# Design review of a minibinder against a DUF1707 domain-containing protein

The target was a DUF1707 domain-containing protein from Streptosporangiaceae. Its site combined strands rich in arginine with loops bearing tyrosines and a tryptophan. The binder was a three-helix miniprotein of 77 residues.

Target sequence: MPLSEAERDQAVQRLQHAYAEGHLDSAEMEVRLEQALTARSPGTLATALAELPDERVELVSTGGRIRRSGAWRVPRSLRVIGEYGGANLDLSAADIRHSAIEIDFQLAYGSVLLILPKRASVDYDRVRLTWGTATHRPPRNPSPSTLHVQVSGELGYGRLKIRHR

Starting binder: SEEIERRKQEVYMIMFLVYLIFKRLREIFGDEKSELIDSMYLETNAKLEEIRKELFGISPLEEDLLEDLAEEEEEEQ

Here is the predicted structure of the unmutated complex.
Amino acid sequence: MPLSEAERDQAVQRLQHAYAEGHLDSAEMEVRLEQALTARSPGTLATALAELPDERVELVSTGGRIRRSGAWRVPRSLRVIGEYGGANLDLSAADIRHSAIEIDFQLAYGSVLLILPKRASVDYDRVRLTWGTATHRPPRNPSPSTLHVQVSGELGYGRLKIRHR
Amino acid sequence: SEEIERRKQEVYMIMFLVYLIFKRLREIFGDEKSELIDSMYLETNAKLEEIRKELFGISPLEEDLLEDLAEEEEEEQ
């Protein structure tokens, strides 16, 4: 199957981010970038991205509430782990450098408030709830999204509330 | 005071331990008894929340959720 230019652009962007984060030295970046720019298939393109570490961050608390707001840096993959504190994550003014991010909640007893930018879409079908609920209030004035948020994980007791600002 | 905050944290920890007990009971008794276990947990936790609120008031997380709900009502106009 032919390789789309969008797939190539995404791979180059991923390499640029890995280099900027210090996961590749300049020599390795040059080799991988050439592989990405000359690839003719998805399989060949995947070789250029092999063994790259994903940008992943974990936020962990036993009982204190996990809070993030303002211009904080949001990684491609975020995991939030807590026992009885819950979380309040406001992404509306956050520094988000990816068109798609993943947020995984591993929370036992507590509630989550997740505030997304107005131009974000969200999928939370993968969230497992034992004794709680998950709700999403869509933006009042919908517009084409520039960010997709995949929400996953497990909430034992509490409410996951998703809205946009 | 610091002692009041410590007691609040102990209550939250106890409510989490109650959650763990019921989660374990649900695992032991399996799907056949899950409706009963769920009902018992939700009733027990609701009563513990009532007592916690009478002693210490609402939590910071509850305050944030209430503030968000008030914003929703204003936007629905």
């Amino acid at each position: 199957m032919p390789l789309s230019e969008a797939e190539r652009d995404q791979a180059v962007q991923r390499l640029q981010h890995a280099y900027a984060e210090g996961h590749l030295d300049s020599a390795e970046m040059e080799v991988r970038l050439e592989q990405a720019l000359t690839a003719r298939s998805p399989g060949t393109l995947a070789t250029a991205l092999a063994e790259l570490p994903d940008e992943r961050v974990e936020l962990v608390s036993t009982g204190g509430r996990i809070r993030r707001s303002g211009a904080w840096r949001v990684p491609r993959s975020l995991r939030v782990i807590g026992e009885y504190g819950g979380a309040n994550l406001d992404l509306s003014a956050a520094d988000i450098r990816h068109s798609a991010i993943e947020i995984d909640f591993q929370l036992a007893y507590g509630s989550v408030l997740l505030i997304l930018p107005k131009r974000a879409s969200v999928d939370y079908d993968r969230v497992r709830l034992t004794w709680g609920t998950a709700t999403h209030r869509p933006p009042r004035n919908p517009s084409p999204s520039t960010l997709h948020v995949q929400v996953s994980g497990e909430l034992g007791y509490g409410r996951l509330k998703i809205r946009h600002r | 005071s610091e002692e009041i905050e410590r007691r609040k944290q102990e209550v939250y920890m106890i409510m989490f331990l109650v959650y763990l007990i019921f989660k374990r009971l649900r695992e032991i008794f399996g799907d056949e008894k899950s409706e009963l276990i769920d009902s018992m947990y939700l009733e027990t936790n609701a009563k513990l929340e009532e007592i916690r609120k009478e002693l210490f008031g609402i939590s910071p997380l509850e305050e944030d959720l209430l503030e968000d709900l008030a914003e929703e009502e204003e936007e629905e106009q």

All structures and outcomes here were computed, and none was measured in an experiment. Each mutant was made from, and compared with, the incumbent, meaning the best design so far.

## Helix 1 at the loops, helix 3 on the strands

The first mutant changed M to K at position 13 and L to F at position 65. Predicted affinity increased, making it the incumbent. K13 lay against target Y84 as methionine had. Where L65 had only grazed target L113, F65 covered S111, V112, L113, R159 and K161. That broader packing plausibly helped, though neither change was tested alone.

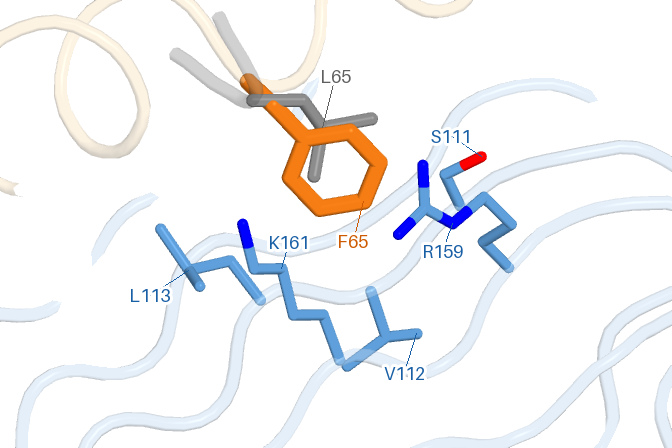
L to F at position 65 beside target S111, V112, L113, R159 and K161, with the old side chain gray, the new orange and the target blue. Here and below, any dashes link polar atoms that lie close in one sampled model; the text goes by what most predictions agree on, which may be fewer bonds.

With M to V at position 15 and D to M at position 68, predicted affinity decreased sharply. V15 still touched target Y109. M68 rested on target L113 and K161 but gave up aspartate's salt bridges to K161 and R163, suggesting that this basic patch needed a negative partner.

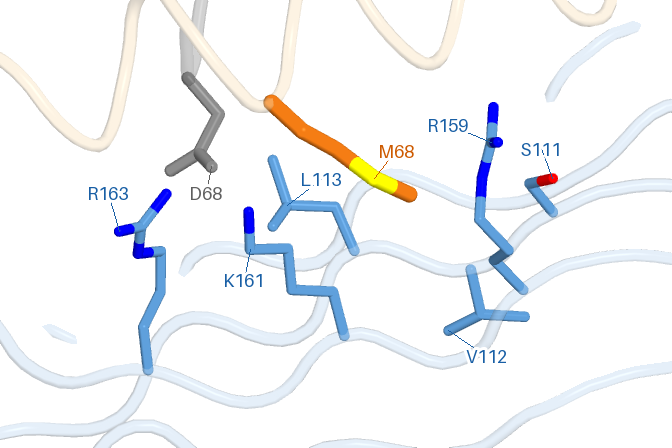
D to M at position 68, near target L113, K161 and R163.

Changing L to E at position 61 and F to L at position 65 left predicted affinity about the same, and the incumbent stayed. L65 retained only target K161, while E61 traded contact with target R159 for packing on S111 and a salt bridge to R65. Gain and loss may have cancelled.

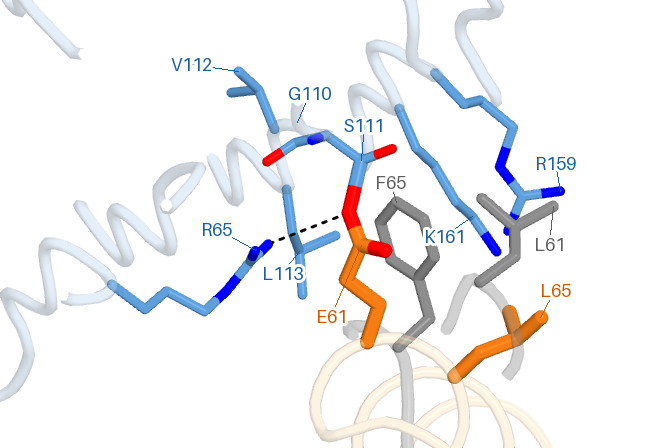
L to E at position 61 and F to L at position 65, with target R65, S111, R159 and K161.

A mutant with Y to R at position 12 and F to M at position 65 was predicted to bind more tightly and became the incumbent. R12 kept tyrosine's packing on target Y84 and Y109 and added a hydrogen bond to the Y84 backbone, despite the nearby positive charge of target R65. M65 reached only target S111 and L113, but binder D64 gained hydrogen bonds to S111. The new bonds may have outweighed the reduced packing.

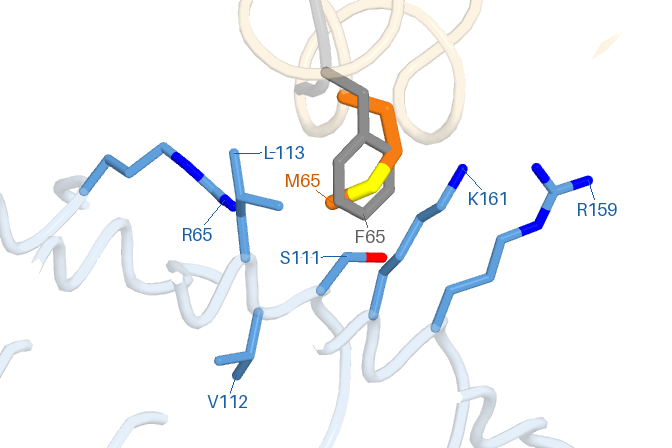
F to M at position 65, among target S111, V112, L113, R159 and K161.

## Helix 3 and the binder's connecting loops

Predicted affinity decreased after D to E at position 31 and E to D at position 63. Neither position held a steady target contact before or after. Binder L61 left target R159 and binder D64 lost its bond to the target S111 backbone, but direct contacts did not explain the result.

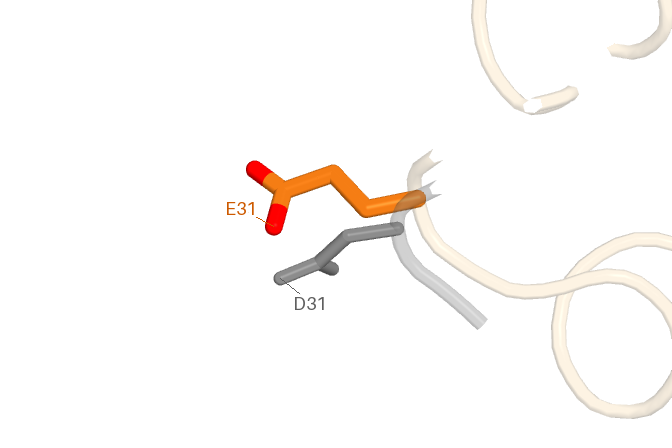
D to E at position 31, with no target residue close enough to draw.

The next mutant combined S to G at position 59, M to F at position 65 and A to L at position 70. Predicted affinity increased, and all three were carried forward. The ring regained target V112, R159 and K161, which methionine had missed. Positions 59 and 70 made no lasting target contact, although a flexible loop glycine or a helical leucine could have helped indirectly.

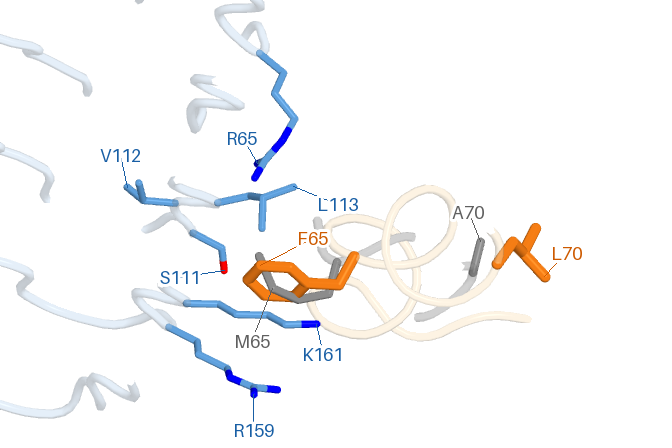
M to F at position 65 and A to L at position 70, with target V112, L113, R159 and K161.

Pairing D to E at position 31 with L to E at position 61 gave weaker predicted binding. Position 31 stayed off the target. E61 exchanged leucine's packing on target Y157 for a salt bridge to R159, perhaps a poor trade because exposed charges are already well solvated.

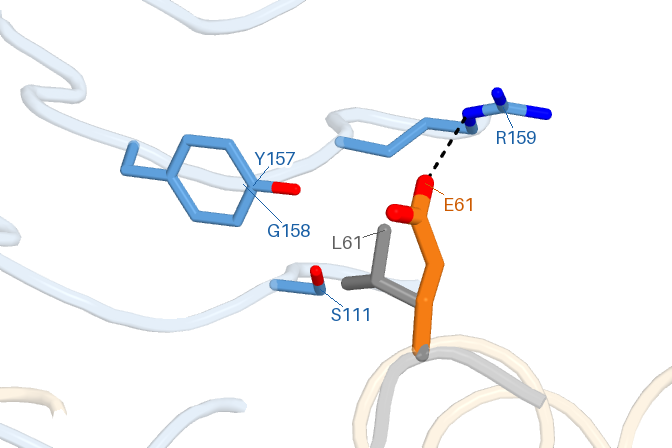
L to E at position 61, beside target Y157 and R159.

F to I at position 65 with D to A at position 68 decreased predicted affinity. The smaller, branched I65 lost target S111, V112 and L113. A68 touched target L113 and made a backbone hydrogen bond with R163, but could not form the salt bridges to K161 and R163. Either loss could have contributed.

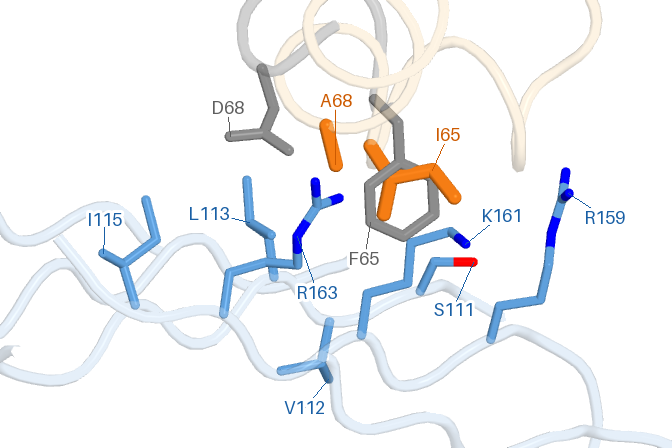
F to I at position 65 and D to A at position 68, with target S111, L113, K161 and R163.

## The rim of the interface

Together, L to E at position 20, D to E at position 31 and E to A at position 73 made little difference to predicted affinity and were not kept. None of the old residues had steadily engaged the target, and of the new ones only E20 brushed it, at A108.

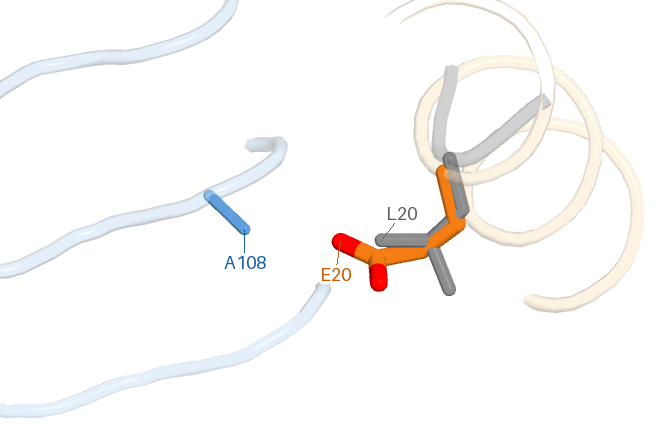
L to E at position 20, near target A108.

Predicted affinity also held level with R to Y at position 52 and E to D at position 63, so the incumbent remained. Both positions stayed clear of the target. Binder R12 lost its contacts with target Y84 but also moved away from the like charge of target R65, possibly an even exchange.

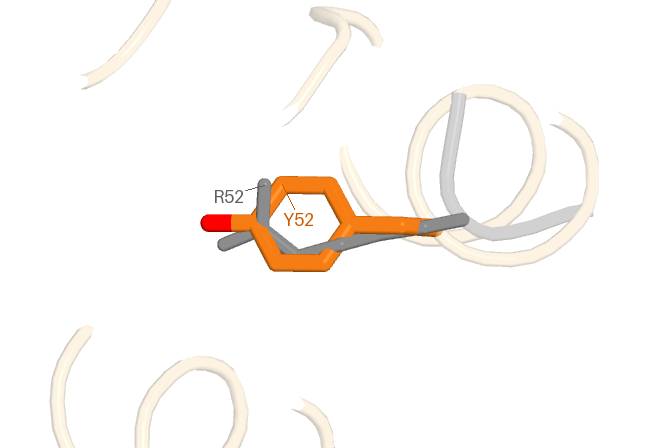
R to Y at position 52, with no target residue within drawing range.

## The aromatic loops and the neighbouring strands

The mutant carrying F to R at position 16 and Y to R at position 19 was predicted to bind far more weakly. F16 had nestled among target E83, Y84, A108 and Y109, and Y19 against target A108, W131 and G156. The mutant could not be placed reliably, so its contacts were unknown. Charged side chains presumably suited this largely aromatic surface poorly.

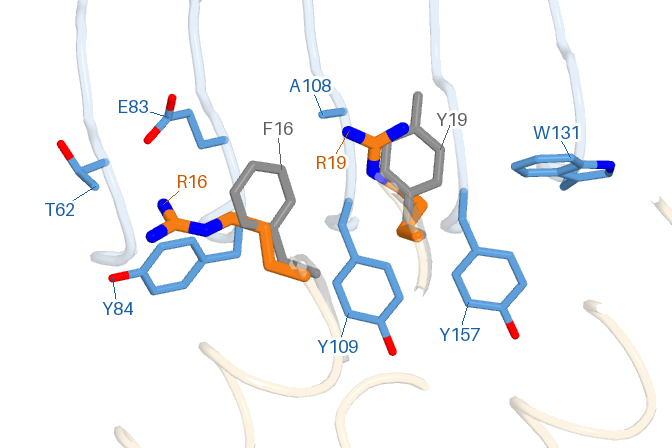
F to R at position 16 and Y to R at position 19, laid onto the earlier pose beside target Y84, A108, Y109 and W131.

Y to E at position 19 and L to D at position 61 brought a large decrease in predicted affinity. No dependable binding arrangement emerged. The old residues had leaned on target W131 and Y157, respectively, and carboxylates would probably be costly to bury against those rings.

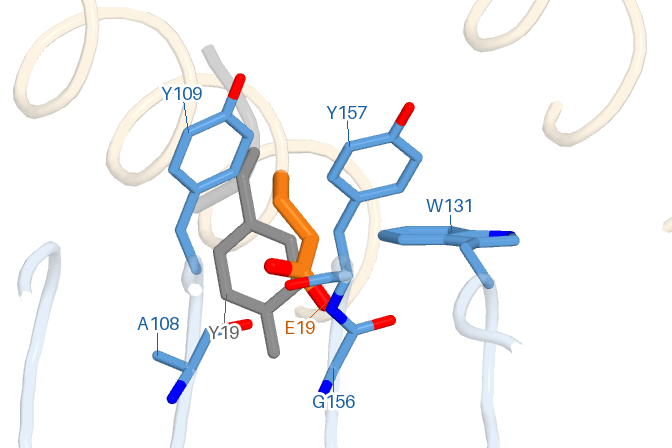
Y to E at position 19, laid onto the earlier pose near target A108, W131 and G156.

After D to W at position 38, F to L at position 65 and L to E at position 69, predicted affinity fell steeply. D38 had hydrogen-bonded to target W131, F65 had covered the strands, and L69 had skimmed target K161. The new pose was uncertain. Since leucine at position 65 had been accommodated earlier, suspicion fell more on the other changes, particularly a bulky ring replacing a hydrogen-bond acceptor.

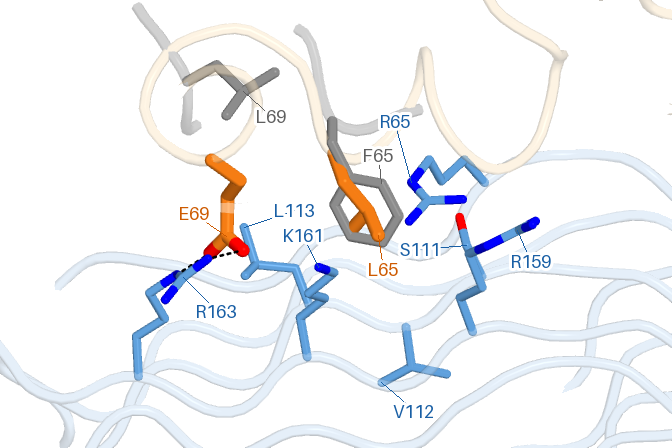
F to L at position 65 and L to E at position 69, with target L113, K161 and R163.

Combining F to R at position 16 with D to Y at position 64 gave much weaker predicted binding. The changes removed the ring against target Y84 and Y109 and the carboxylate bonded to target R65 and S111. With no trustworthy pose, their shares of the loss remained unclear.

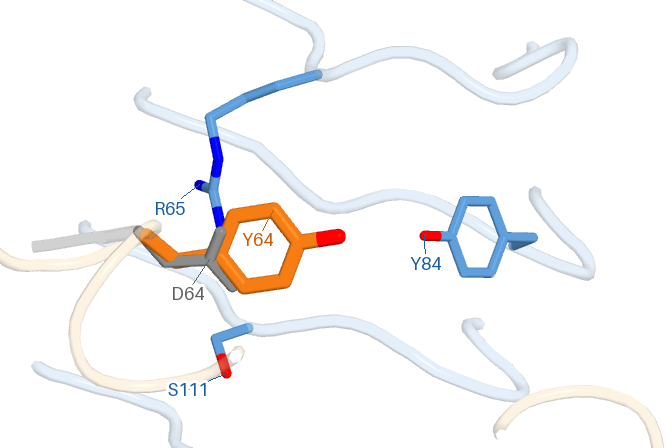
D to Y at position 64, near target R65, Y84 and S111.

## The start of helix 3

P to S at position 60 with D to S at position 64 greatly decreased predicted affinity. S60 lost proline's faint touch on target Y109. S64 hardly reached target R65, losing the salt bridge there and the hydrogen bond to S111. Binder D68 also lost its bridge to target K161, so D64 may have helped seat the helix.

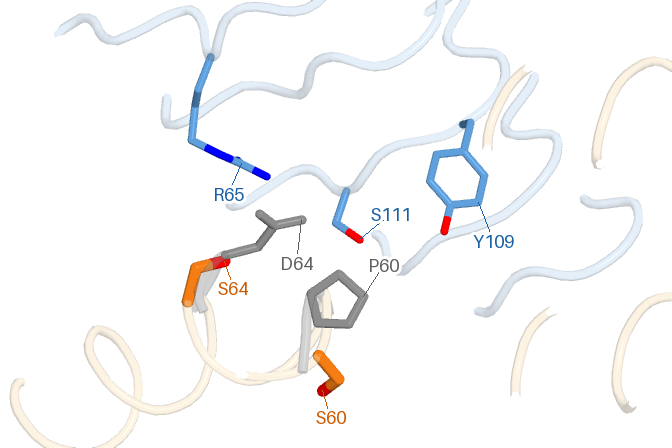
P to S at position 60 and D to S at position 64, with target R65, Y109 and S111.

A mutant with P to W at position 60 and F to Y at position 65 was predicted to bind about as tightly as the incumbent, which stayed. W60 hydrogen-bonded to target Y109 and lay against Y109, G110 and Y157. Y65 kept the ring's packing and added bonds to the target backbone at V112 and R159. Binder E49 and L61 lost target Y157, perhaps offsetting these gains.

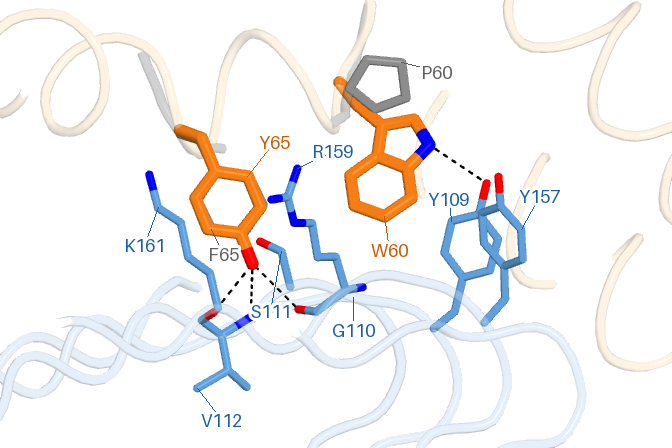
P to W at position 60 and F to Y at position 65, with target Y109, V112, Y157 and R159.

Changing M to I at position 15 and L to E at position 61 lowered predicted affinity. I15 preserved contact with target Y109, whereas E61 left target Y157 and lay against R65 without a salt bridge. Binder E49 also lost its bond to target Y157, suggesting a poorer fit around that tyrosine.

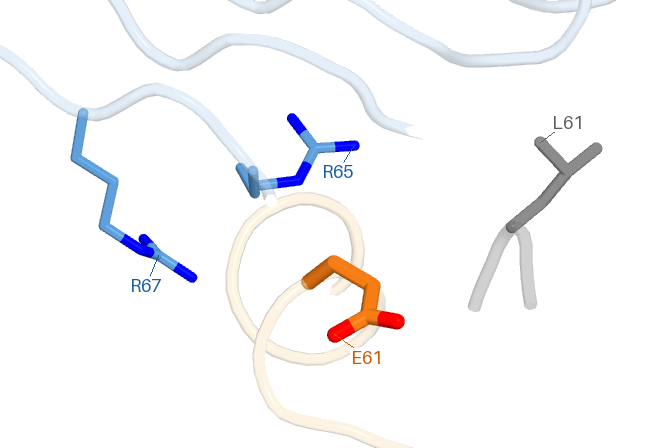
L to E at position 61, with the old binder laid onto the new pose near target R65 and R67.

## The whole interface

The best design carried R12, K13, G59, F65 and L70, and was predicted to bind far more tightly than the start, with a confidently modelled interface.

Final binder: SEEIERRKQEVRKIMFLVYLIFKRLREIFGDEKSELIDSMYLETNAKLEEIRKELFGIGPLEEDFLEDLLEEEEEEQ

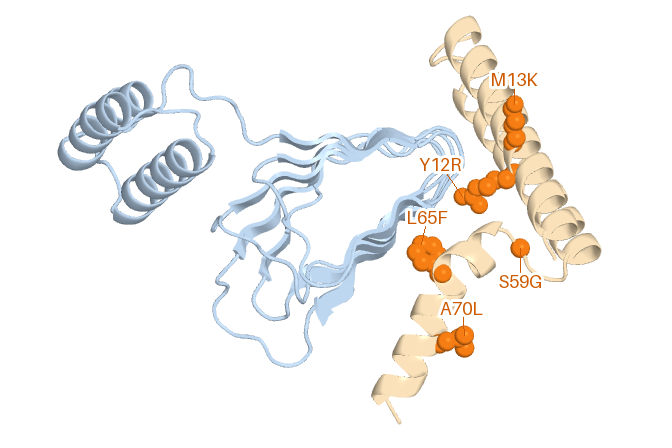
The final complex, target pale blue and binder pale orange, with side chains that differ from the start as orange spheres.

At the target's loops, the predictions favored aromatic binder residues at positions 16 and 19, and aspartate at position 38 facing target W131. Leucine suited position 61 beside target Y157, and no mutant with an acid there improved.

On the strands, they favored acids at binder position 64, facing target R65 and S111, and position 68, facing target K161 and R163. Binder E71, E72, E75 and E76 extended this charge pairing but were never varied. Position 65 suited a large side chain that could pack across target S111 and L113: phenylalanine, with tyrosine and methionine as plausible alternatives.

The predictions argued against putting charges in place of the rings at positions 16 and 19 or removing the acids at 64 and 68, and extra contacts alone did not guarantee a gain. Because every mutant combined changes, these preferences for single positions remained inferences.